Side-chain swaps in a minibinder against a DUF1311 protein

The target, a DUF1311 domain-containing protein from Rhodobacterales: MKGLWAVLLLIVPMPAVAQEWDCTDFAALPQQGINACLAEEYARVDAELNAVYQSVLADAQGAMPDLIRTAQRAWIPFRDAACEAEAEFMRGAPAEAALRLSCLIRLTETRTDELGYLDHGE

The starting binder, an 87-residue minibinder: EEEEEEAEEEAEEIIEEFLEKVKENFGNEEKVFKALKEALAKFRKIVDKTKDSEEKEELEEQMEELVVIFLKLFLNQKKLKAEERSQ

Structure prediction before any mutation:
Amino acid sequence: MKGLWAVLLLIVPMPAVAQEWDCTDFAALPQQGINACLAEEYARVDAELNAVYQSVLADAQGAMPDLIRTAQRAWIPFRDAACEAEAEFMRGAPAEAALRLSCLIRLTETRTDELGYLDHGE
Amino acid sequence: EEEEEEAEEEAEEIIEEFLEKVKENFGNEEKVFKALKEALAKFRKIVDKTKDSEEKEELEEQMEELVVIFLKLFLNQKKLKAEERSQ
């Protein structure tokens, strides 16, 4: 028997993330689509936060880089805990993860704005 | 039966109030989310005093529907902001 590789190909998981949702047609989105669209938006705002954070660090002088790093390290666990508390309203329900993602997006956008106030060299 | 009807009427009032606040505050993410939190808190109180497991499950399903409405509005706002950035 020589077909062991054929069995391995059958085990390859179908790309569950390959479903492409039309996030502009939000009214038609099922829960899976809502989750995917929110995850996509969170990835975008998280990347934006990281870019602003690195820019602010690069421009900061004196004691500011350490102060900014310290604040960000404290903010991350705050974000996670705050969003877990909001998601608790829907604990165990299909919308729990999406509610958490909406919180993550909101807090990350706010944090990006806050860090922007520290960037005088724009 | 009568307790079930009272819970259903109370739930309908919460939903109506939420939808009205959404209309009044359309586009204001903070106020819409505040309205959602208030509605969910009121729903939780009804769920906690409801003994029948089937009625409790129905109430939790209605809570889910409110959250779905909020999430779809939330996504719509993010798409409008994305369009503004690209102009």
């Amino acid at each position: 028997m020589k077909g062991l590789w054929a069995v391995l190909l059958l085990i390859v998981p179908m790309p569950a993330v390959a479903q492409e949702w039309d996030c502009t047609d939000f009214a038609a989105l099922p829960q899976q689509g809502i989750n995917a669209c929110l995850a996509e938006e969170y990835a975008r705002v998280d990347a934006e936060l990281n870019a602003v954070y690195q820019s602010v660090l690069a421009d900061a002088q004196g004691a500011m880089p350490d102060l900014i790093r310290t604040a960000q390290r404290a903010w991350i666990p705050f974000r996670d805990a705050a969003c877990e508390a909001e998601a608790e309203f829907m604990r165990g329900a299909p919308a729990e993860a999406a509610l958490r993602l909406s919180c993550l997006i909101r807090l990350t956008e706010t944090r990006t704005d806050e860090l922007g106030y520290l960037d005088h060299g724009e | 039966e009568e307790e079930e009807e009272e819970a259903e009427e109370e739930a309908e009032e919460i939903i109506e109030e939420f939808l009205e606040k959404v209309k009044e505050n359309f586009g204001n993410e903070e106020k819409v989310f505040k309205a959602l939190k208030e509605a969910l808190a009121k729903f939780r109180k009804i769920v906690d005093k409801t003994k029948d497991s089937e009625e409790k499950e129905e109430l939790e399903e209605q809570m889910e529907e409110l959250v779905v409405i909020f999430l779809k509005l939330f996504l719509n706002q993010k798409k409008l902001k994305a369009e503004e950035r690209s102009q």

The site on the target is mostly helical. Its helices supply nonpolar Ile34, Leu38, Phe89, Met90, Ala95, Leu99 and Ile105, along with charged Glu41, Glu86, Arg106 and Glu109, and its loops add Phe26 and Pro94. The starting binder lays helix 3 across this surface, mainly from Met63 to Lys78, while helix 2 contributes Phe33, Leu40 and Arg44.

All structures and binding effects here are computed predictions; nothing was measured experimentally. Each mutant is made from, and compared with, the current lead, meaning the best design so far. Swaps always refer to the binder, and target residues are identified as such.

1. Glu64Asn, in helix 3, is predicted to strengthen binding and becomes the current lead. Like the glutamate, asparagine hydrogen-bonds to the backbone of target Ala95 and rests against target Met90 and Pro94. It gives up packing on target Ala95, while binder Val67 gains target Leu99. A shorter, uncharged side chain probably suits this largely nonpolar spot while preserving the backbone bond.

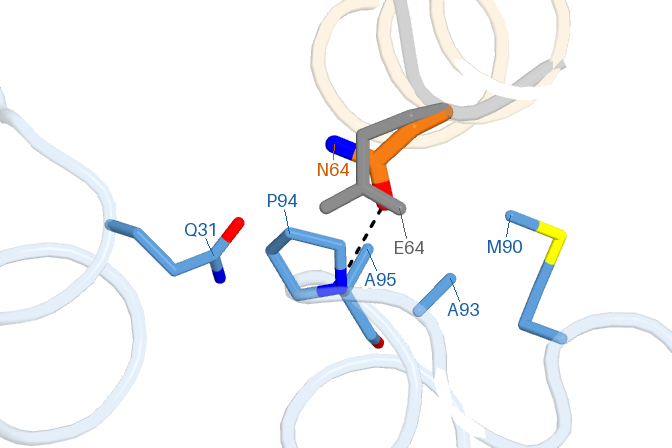
Glu64Asn, with the old side chain in gray, the new one in orange, and target residues including Met90, Pro94 and Ala95 in blue. Here and below, any dashes link polar atoms that lie close in one sampled model; only those that persist from model to model count as bonds in the text.

2. Val67Thr with Lys72Arg is predicted to be harmless but no help, so the current lead stays. Threonine, similar in shape to valine, still meets target Met90, Ala95 and Leu99. Arginine keeps the lysine's backbone bonds to target Ala27 and Leu29, adds one to target Phe26 and leaves target Ile34, perhaps an even trade.

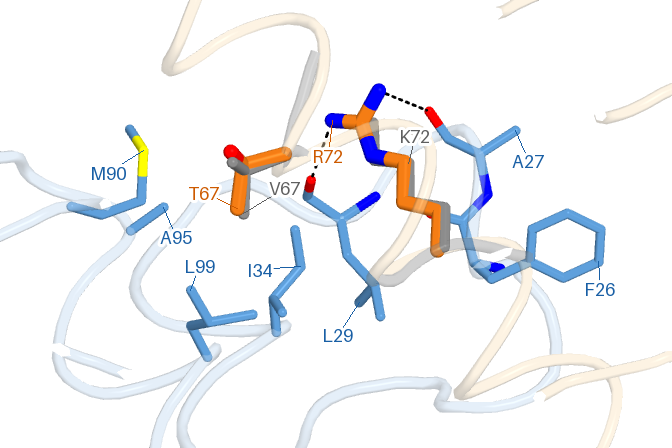
Lys72Arg and Val67Thr with target Phe26, Ala27, Leu29, Met90 and Leu99.

3. Together, Glu29Arg, Phe70Ala and Leu71Tyr are predicted to weaken binding greatly. In the current lead, binder Leu71 sits against target Ile34 and Ala98, binder Phe70 grazes the surface, and binder Glu29 lies near target Glu109. The mutant cannot be placed reliably on the target, so its contacts are unknown. Crowding by the tyrosine is one possible cause.

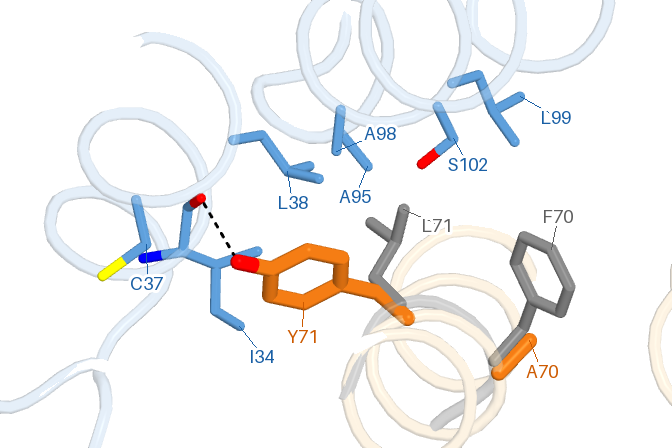
Leu71Tyr and Phe70Ala with target Ile34, Ala98, Leu99 and Ser102.

4. Leu36Val, in helix 2, leaves predicted binding about the same and is not kept. The leucine only brushes target Leu99, and the shorter valine makes no lasting contact, so that touch seems to be worth little.

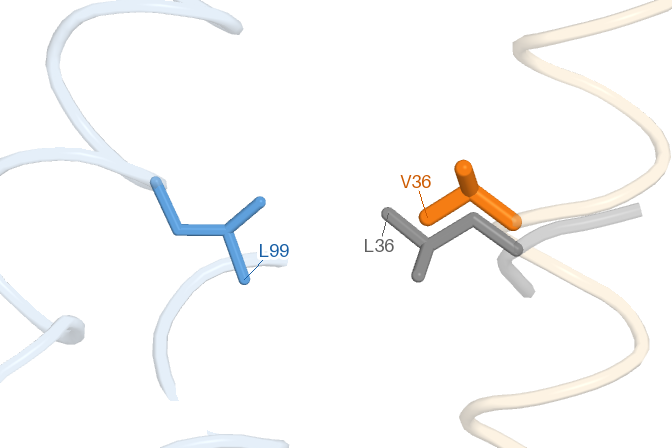
Leu36Val beside target Leu99.

5. Phe33His with Asn76Gln is predicted to be helpful, and both swaps enter the current lead. The phenylalanine lies against target Glu86 and Arg106; histidine keeps that packing and hydrogen-bonds to both. Glutamine meets target Phe26 as the asparagine does. A polar ring beside two charged groups is the likelier source of the gain, although neither swap is tested alone.

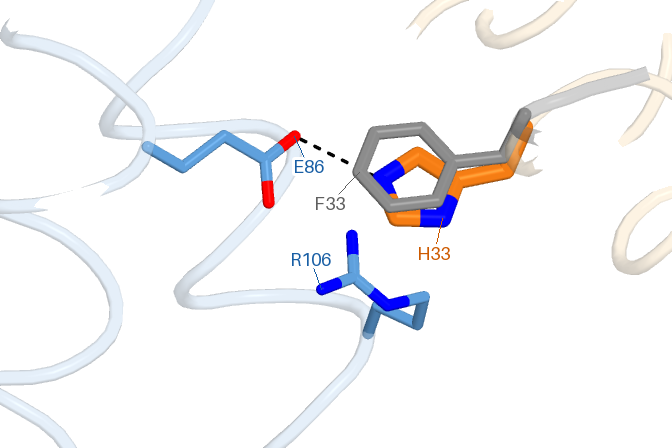
Phe33His with target Glu86 and Arg106.

6. The pair Glu29Ala and Phe74Gln is predicted to weaken binding. Alanine removes a negative charge near target Glu109, which should be no handicap. Glutamine, however, exchanges the ring's packing on target Leu38, Ser102 and Ile105 for a hydrogen bond to that serine. The lost nonpolar contact plausibly outweighs both this bond and a new salt bridge from binder Lys78 to target Glu41.

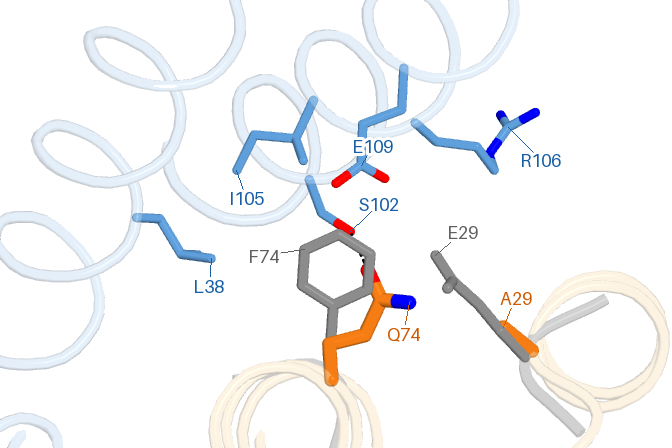
Phe74Gln and Glu29Ala with target Leu38, Ser102, Ile105 and Glu109.

7. Combining Ala41Gly, Leu75Ala and Lys79Glu is predicted to be harmful. The leucine spans target Phe26, Ile34, Cys37 and Leu38, of which alanine reaches only Phe26. Binder positions 76 and 79 both lose their packing on that ring. The smaller side chain at 75 probably leaves a gap, though glycine could also loosen helix 2.

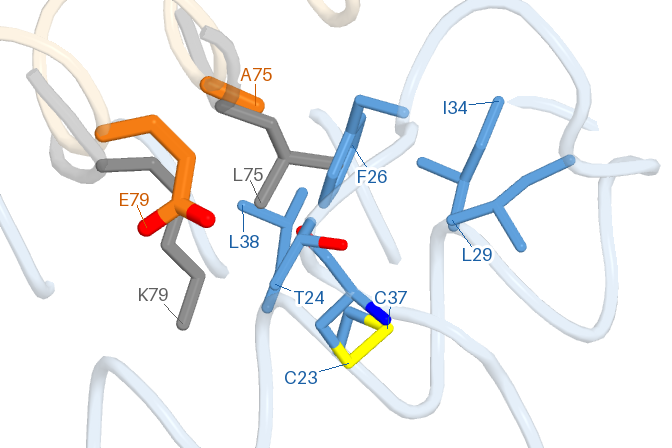
Leu75Ala and Lys79Glu with target Thr24, Phe26, Ile34, Cys37 and Leu38.

8. Leu36Phe plus Arg44Lys is predicted to be neutral, and the current lead stands. Phenylalanine now packs against target Leu99. Lysine stays against target Phe89 but lacks the arginine's hydrogen bond to its backbone. The gain and loss may cancel, or both may be minor.

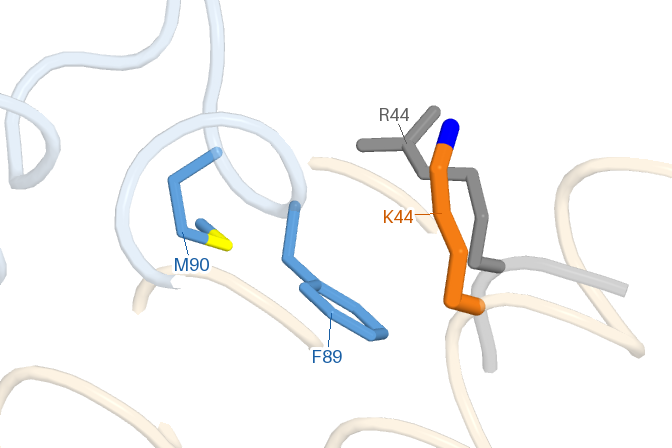
Arg44Lys with target Phe89 and Met90.

9. Asn64Gln, Val67Ala and Gln76Arg together are predicted to weaken binding. Glutamine at 64 keeps the backbone bond to target Ala95 and adds a bond to target Gln31, but leaves target Met90. Alanine loses the valine's contacts with target Ala95 and Leu99, while arginine still meets target Phe26. Thinner packing at 64 and 67 is a reasonable explanation.

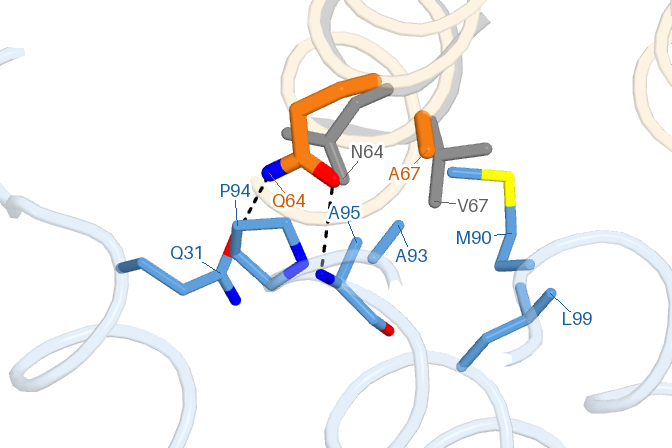
Asn64Gln and Val67Ala with target Gln31, Met90, Ala95 and Leu99.

10. Leu36Val with Asn64Phe is predicted to be very harmful. The ring contacts target Gln31, Met90, Pro94 and Ala95 but cannot make the asparagine's backbone hydrogen bond, and binder Val67 comes away from target Ala95 and Leu99. Because Leu36Val alone changes little, Asn64Phe is the likely cause.

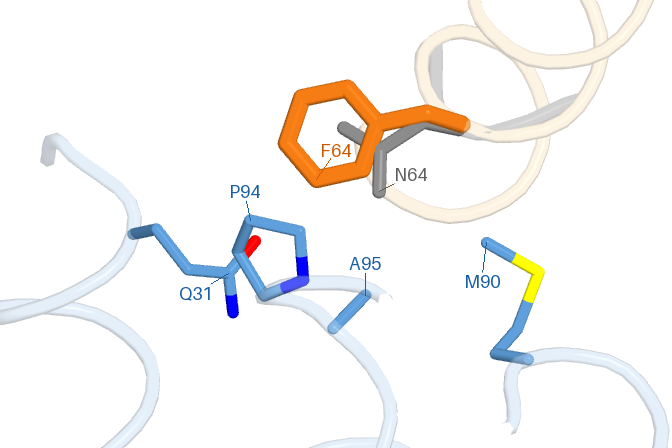
Asn64Phe, with the old binder laid onto the new pose, beside target Gln31, Met90, Pro94 and Ala95.

11. On its own, Asn64Trp is predicted to weaken binding sharply. Tryptophan hydrogen-bonds to target Gln31 and still touches target Met90, but loses target Pro94 and the bond to the target Ala95 backbone. Binder Val67 also parts from that alanine. The position appears to need a compact polar group more than extra surface.

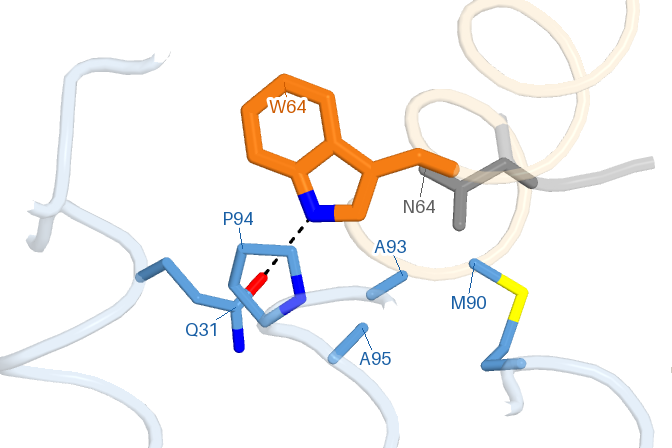
Asn64Trp with target Gln31, Met90, Pro94 and Ala95.

12. The mutant carrying Leu36Trp, Leu71Ser and Lys78Asn has much weaker predicted binding. Serine only skims target Ile34 and Ala98, which the leucine covers. Asparagine hydrogen-bonds to target Glu41 but forfeits the lysine's salt bridge to target Glu109. Tryptophan's new packing on target Leu99 apparently cannot repay these losses, whose separate costs are unknown.

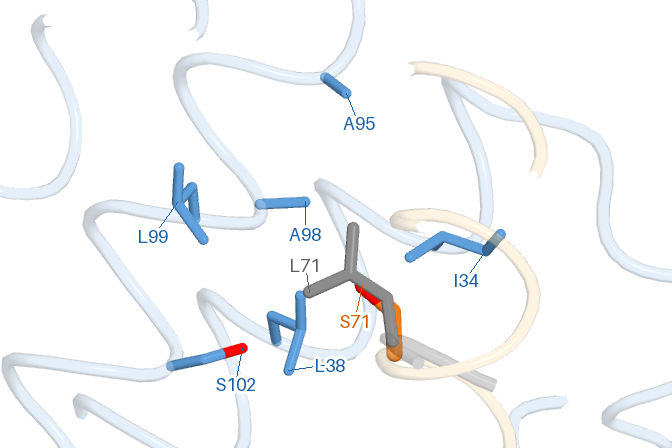
Leu71Ser with target Ile34, Leu38, Ala98 and Ser102.

13. Leu36Val, now in a binder carrying His33 and Gln76, is again predicted to be harmless and is not adopted. The light touch on target Leu99 disappears, and binder Phe70 settles against that residue. As in mutant 4, the leucine's contact looks dispensable.

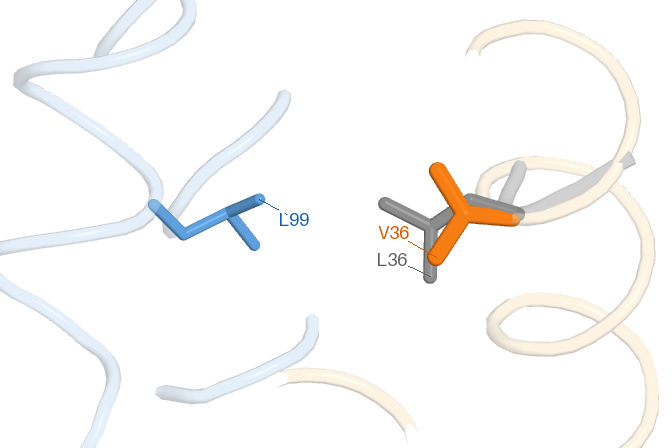
Leu36Val and target Leu99.

14. Lys37Gln, Val68Ala and Phe74Arg are jointly predicted to be very harmful. Positions 37 and 68 make marginal contact at most, before or after. Arginine keeps target Ile105 and forms a salt bridge with target Glu109, but abandons target Leu38 and Ser102, and packing shifts at binder positions 64, 67 and 71. As in mutant 6, a polar interaction seems a poor substitute for the ring.

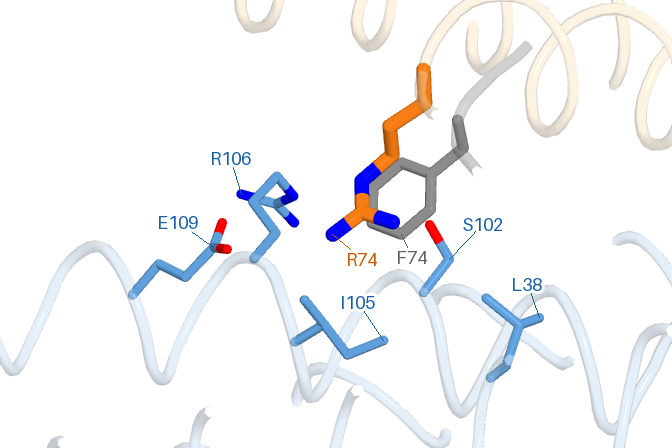
Phe74Arg with target Leu38, Ser102, Ile105 and Glu109.

15. With Leu40Trp, Asn64Ile and Gln76Met, binding is predicted to weaken greatly. Tryptophan adds target Met90 to its contacts and methionine keeps target Phe26, but isoleucine holds none of the asparagine's contacts. Binder His33 also loses target Arg106, and binder Arg44 loses its bond to target Phe89. Both the loss at 64 and a disturbance of helix 2 may contribute.

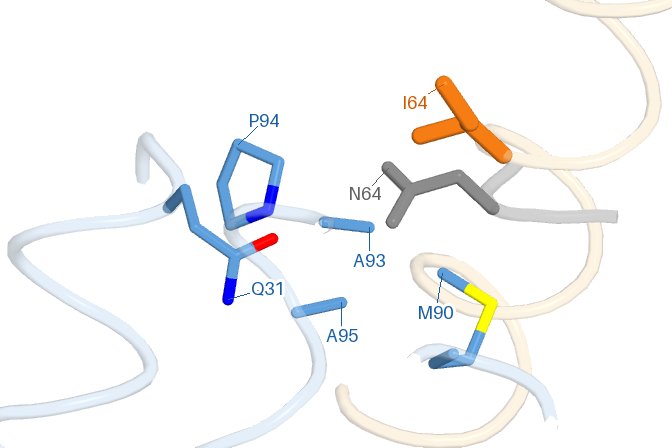
Asn64Ile with target Met90, Pro94 and Ala95.

16. The set Glu29Asp, Lys72Tyr and Leu75Tyr is predicted to be harmful. Tyrosine at 72 lacks the lysine's backbone bonds to target Ala27 and Leu29. Tyrosine at 75 gains target Cys23 but leaves target Ile34 and Leu38, and aspartate makes no stable contact. The rings probably fit this region less well than the side chains they replace.

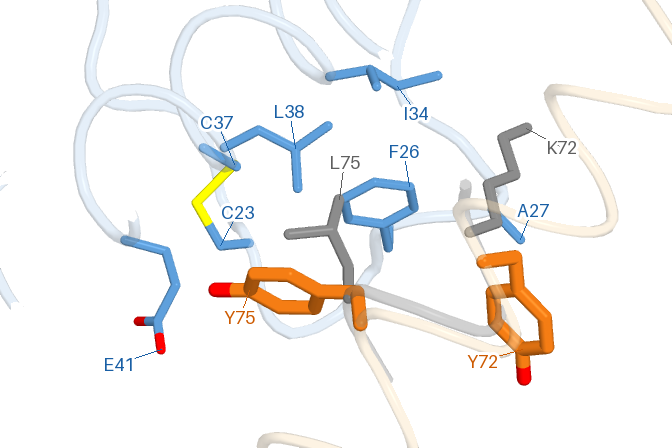
Leu75Tyr and Lys72Tyr with target Cys23, Phe26, Ala27, Ile34 and Leu38.

17. His33Lys, Lys72Arg and Phe74Tyr are predicted to weaken binding severely. Lysine at 33 forms a salt bridge with target Glu86 but puts a positive charge beside target Arg106, whereas histidine bonds to both. Tyrosine loses target Ile105, and binder Leu75 slips off target Ile34 and Cys37. Since Lys72Arg is tolerated in mutant 2, suspicion falls on the other two swaps.

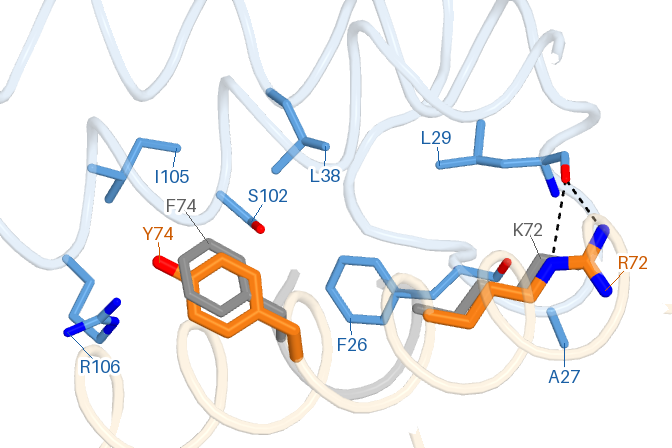
Lys72Arg and Phe74Tyr with target Phe26, Leu29, Leu38, Ser102 and Ile105.

18. Ala41Thr, Phe70Tyr and Leu73Ala are predicted to strengthen binding, and all three pass into the current lead. Position 41 still grazes target Phe89, position 73 stays off the target, and tyrosine adds only a faint touch on target Arg106. Binder Phe74 gains packing on that arginine, while binder Lys72 loses its bond to target Leu29 and binder Leu75 leaves target Ile34. These contacts do not clearly explain the gain.

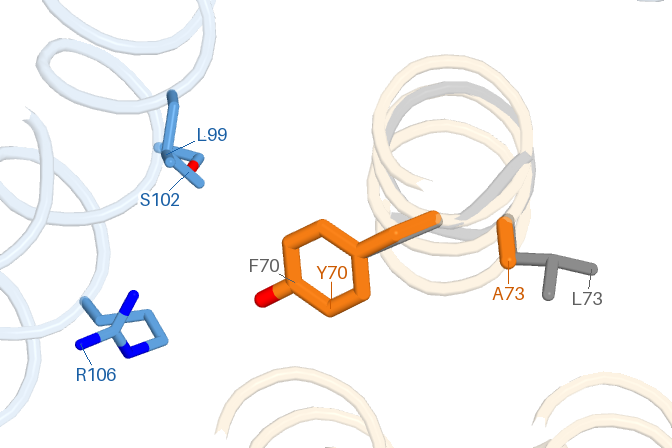
Phe70Tyr and Leu73Ala with target Leu99, Ser102 and Arg106.

19. Thr41Phe is predicted to make little difference, so threonine stays. Even the large ring only brushes target Phe89, which suggests that this position lies at the rim of the interface.

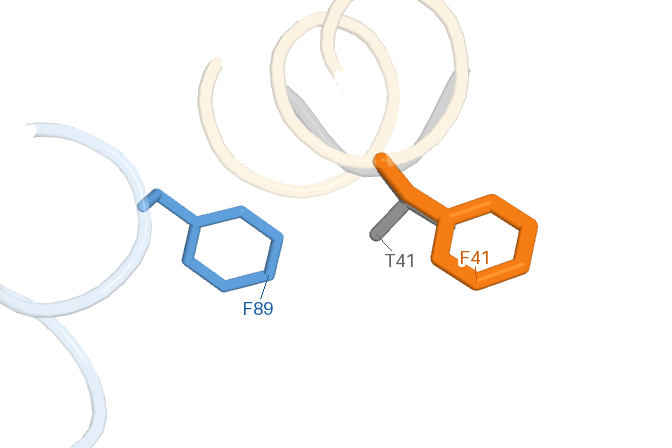
Thr41Phe beside target Phe89.

The best design overall is mutant 18, which carries Phe33His, Ala41Thr, Glu64Asn, Phe70Tyr, Leu73Ala and Asn76Gln. Its predicted binding is far stronger than that of the starting binder, and its interface is modelled with confidence.

Its sequence: EEEEEEAEEEAEEIIEEFLEKVKENFGNEEKVHKALKEALTKFRKIVDKTKDSEEKEELEEQMNELVVIYLKAFLQQKKLKAEERSQ

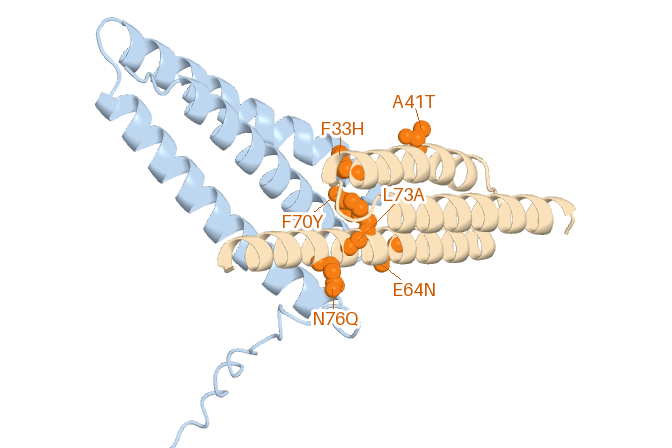
The final complex, with the target in pale blue, the binder in pale orange and the side chains that differ from the start as orange spheres.

Against this target, the predictions favor a binder whose helix 3 presents a nonpolar face: Val67 against target Met90, Ala95 and Leu99; Leu71 against target Ile34 and Ala98; Phe74 against target Leu38 and Ile105; and Leu75 against target Phe26, Cys37 and Leu38. Threonine is tolerated at 67. Every mutant altering 71, 74 or 75 has weaker predicted binding, although each also carries other swaps.

Around that face, the predictions favor well-fitted polar groups. The clearest case is a short, neutral asparagine at binder position 64, bonded to the backbone of target Ala95. They also appear to favor histidine at 33 against target Glu86 and Arg106, lysine or arginine at 72 for the backbone around target Ala27, and, less certainly, lysine at 78 for target Glu109. Binder Leu40 and Arg44 cover target Phe89, while binder positions 36 and 41 accept a range of sizes.

The swaps to avoid, on these predictions, are bulky or nonpolar residues at 64 and, more tentatively, small residues or tyrosine at 71 and 75, more polar replacements at 74, and a positive charge at 33. A new hydrogen bond or salt bridge does not seem to repay the loss of close nonpolar packing.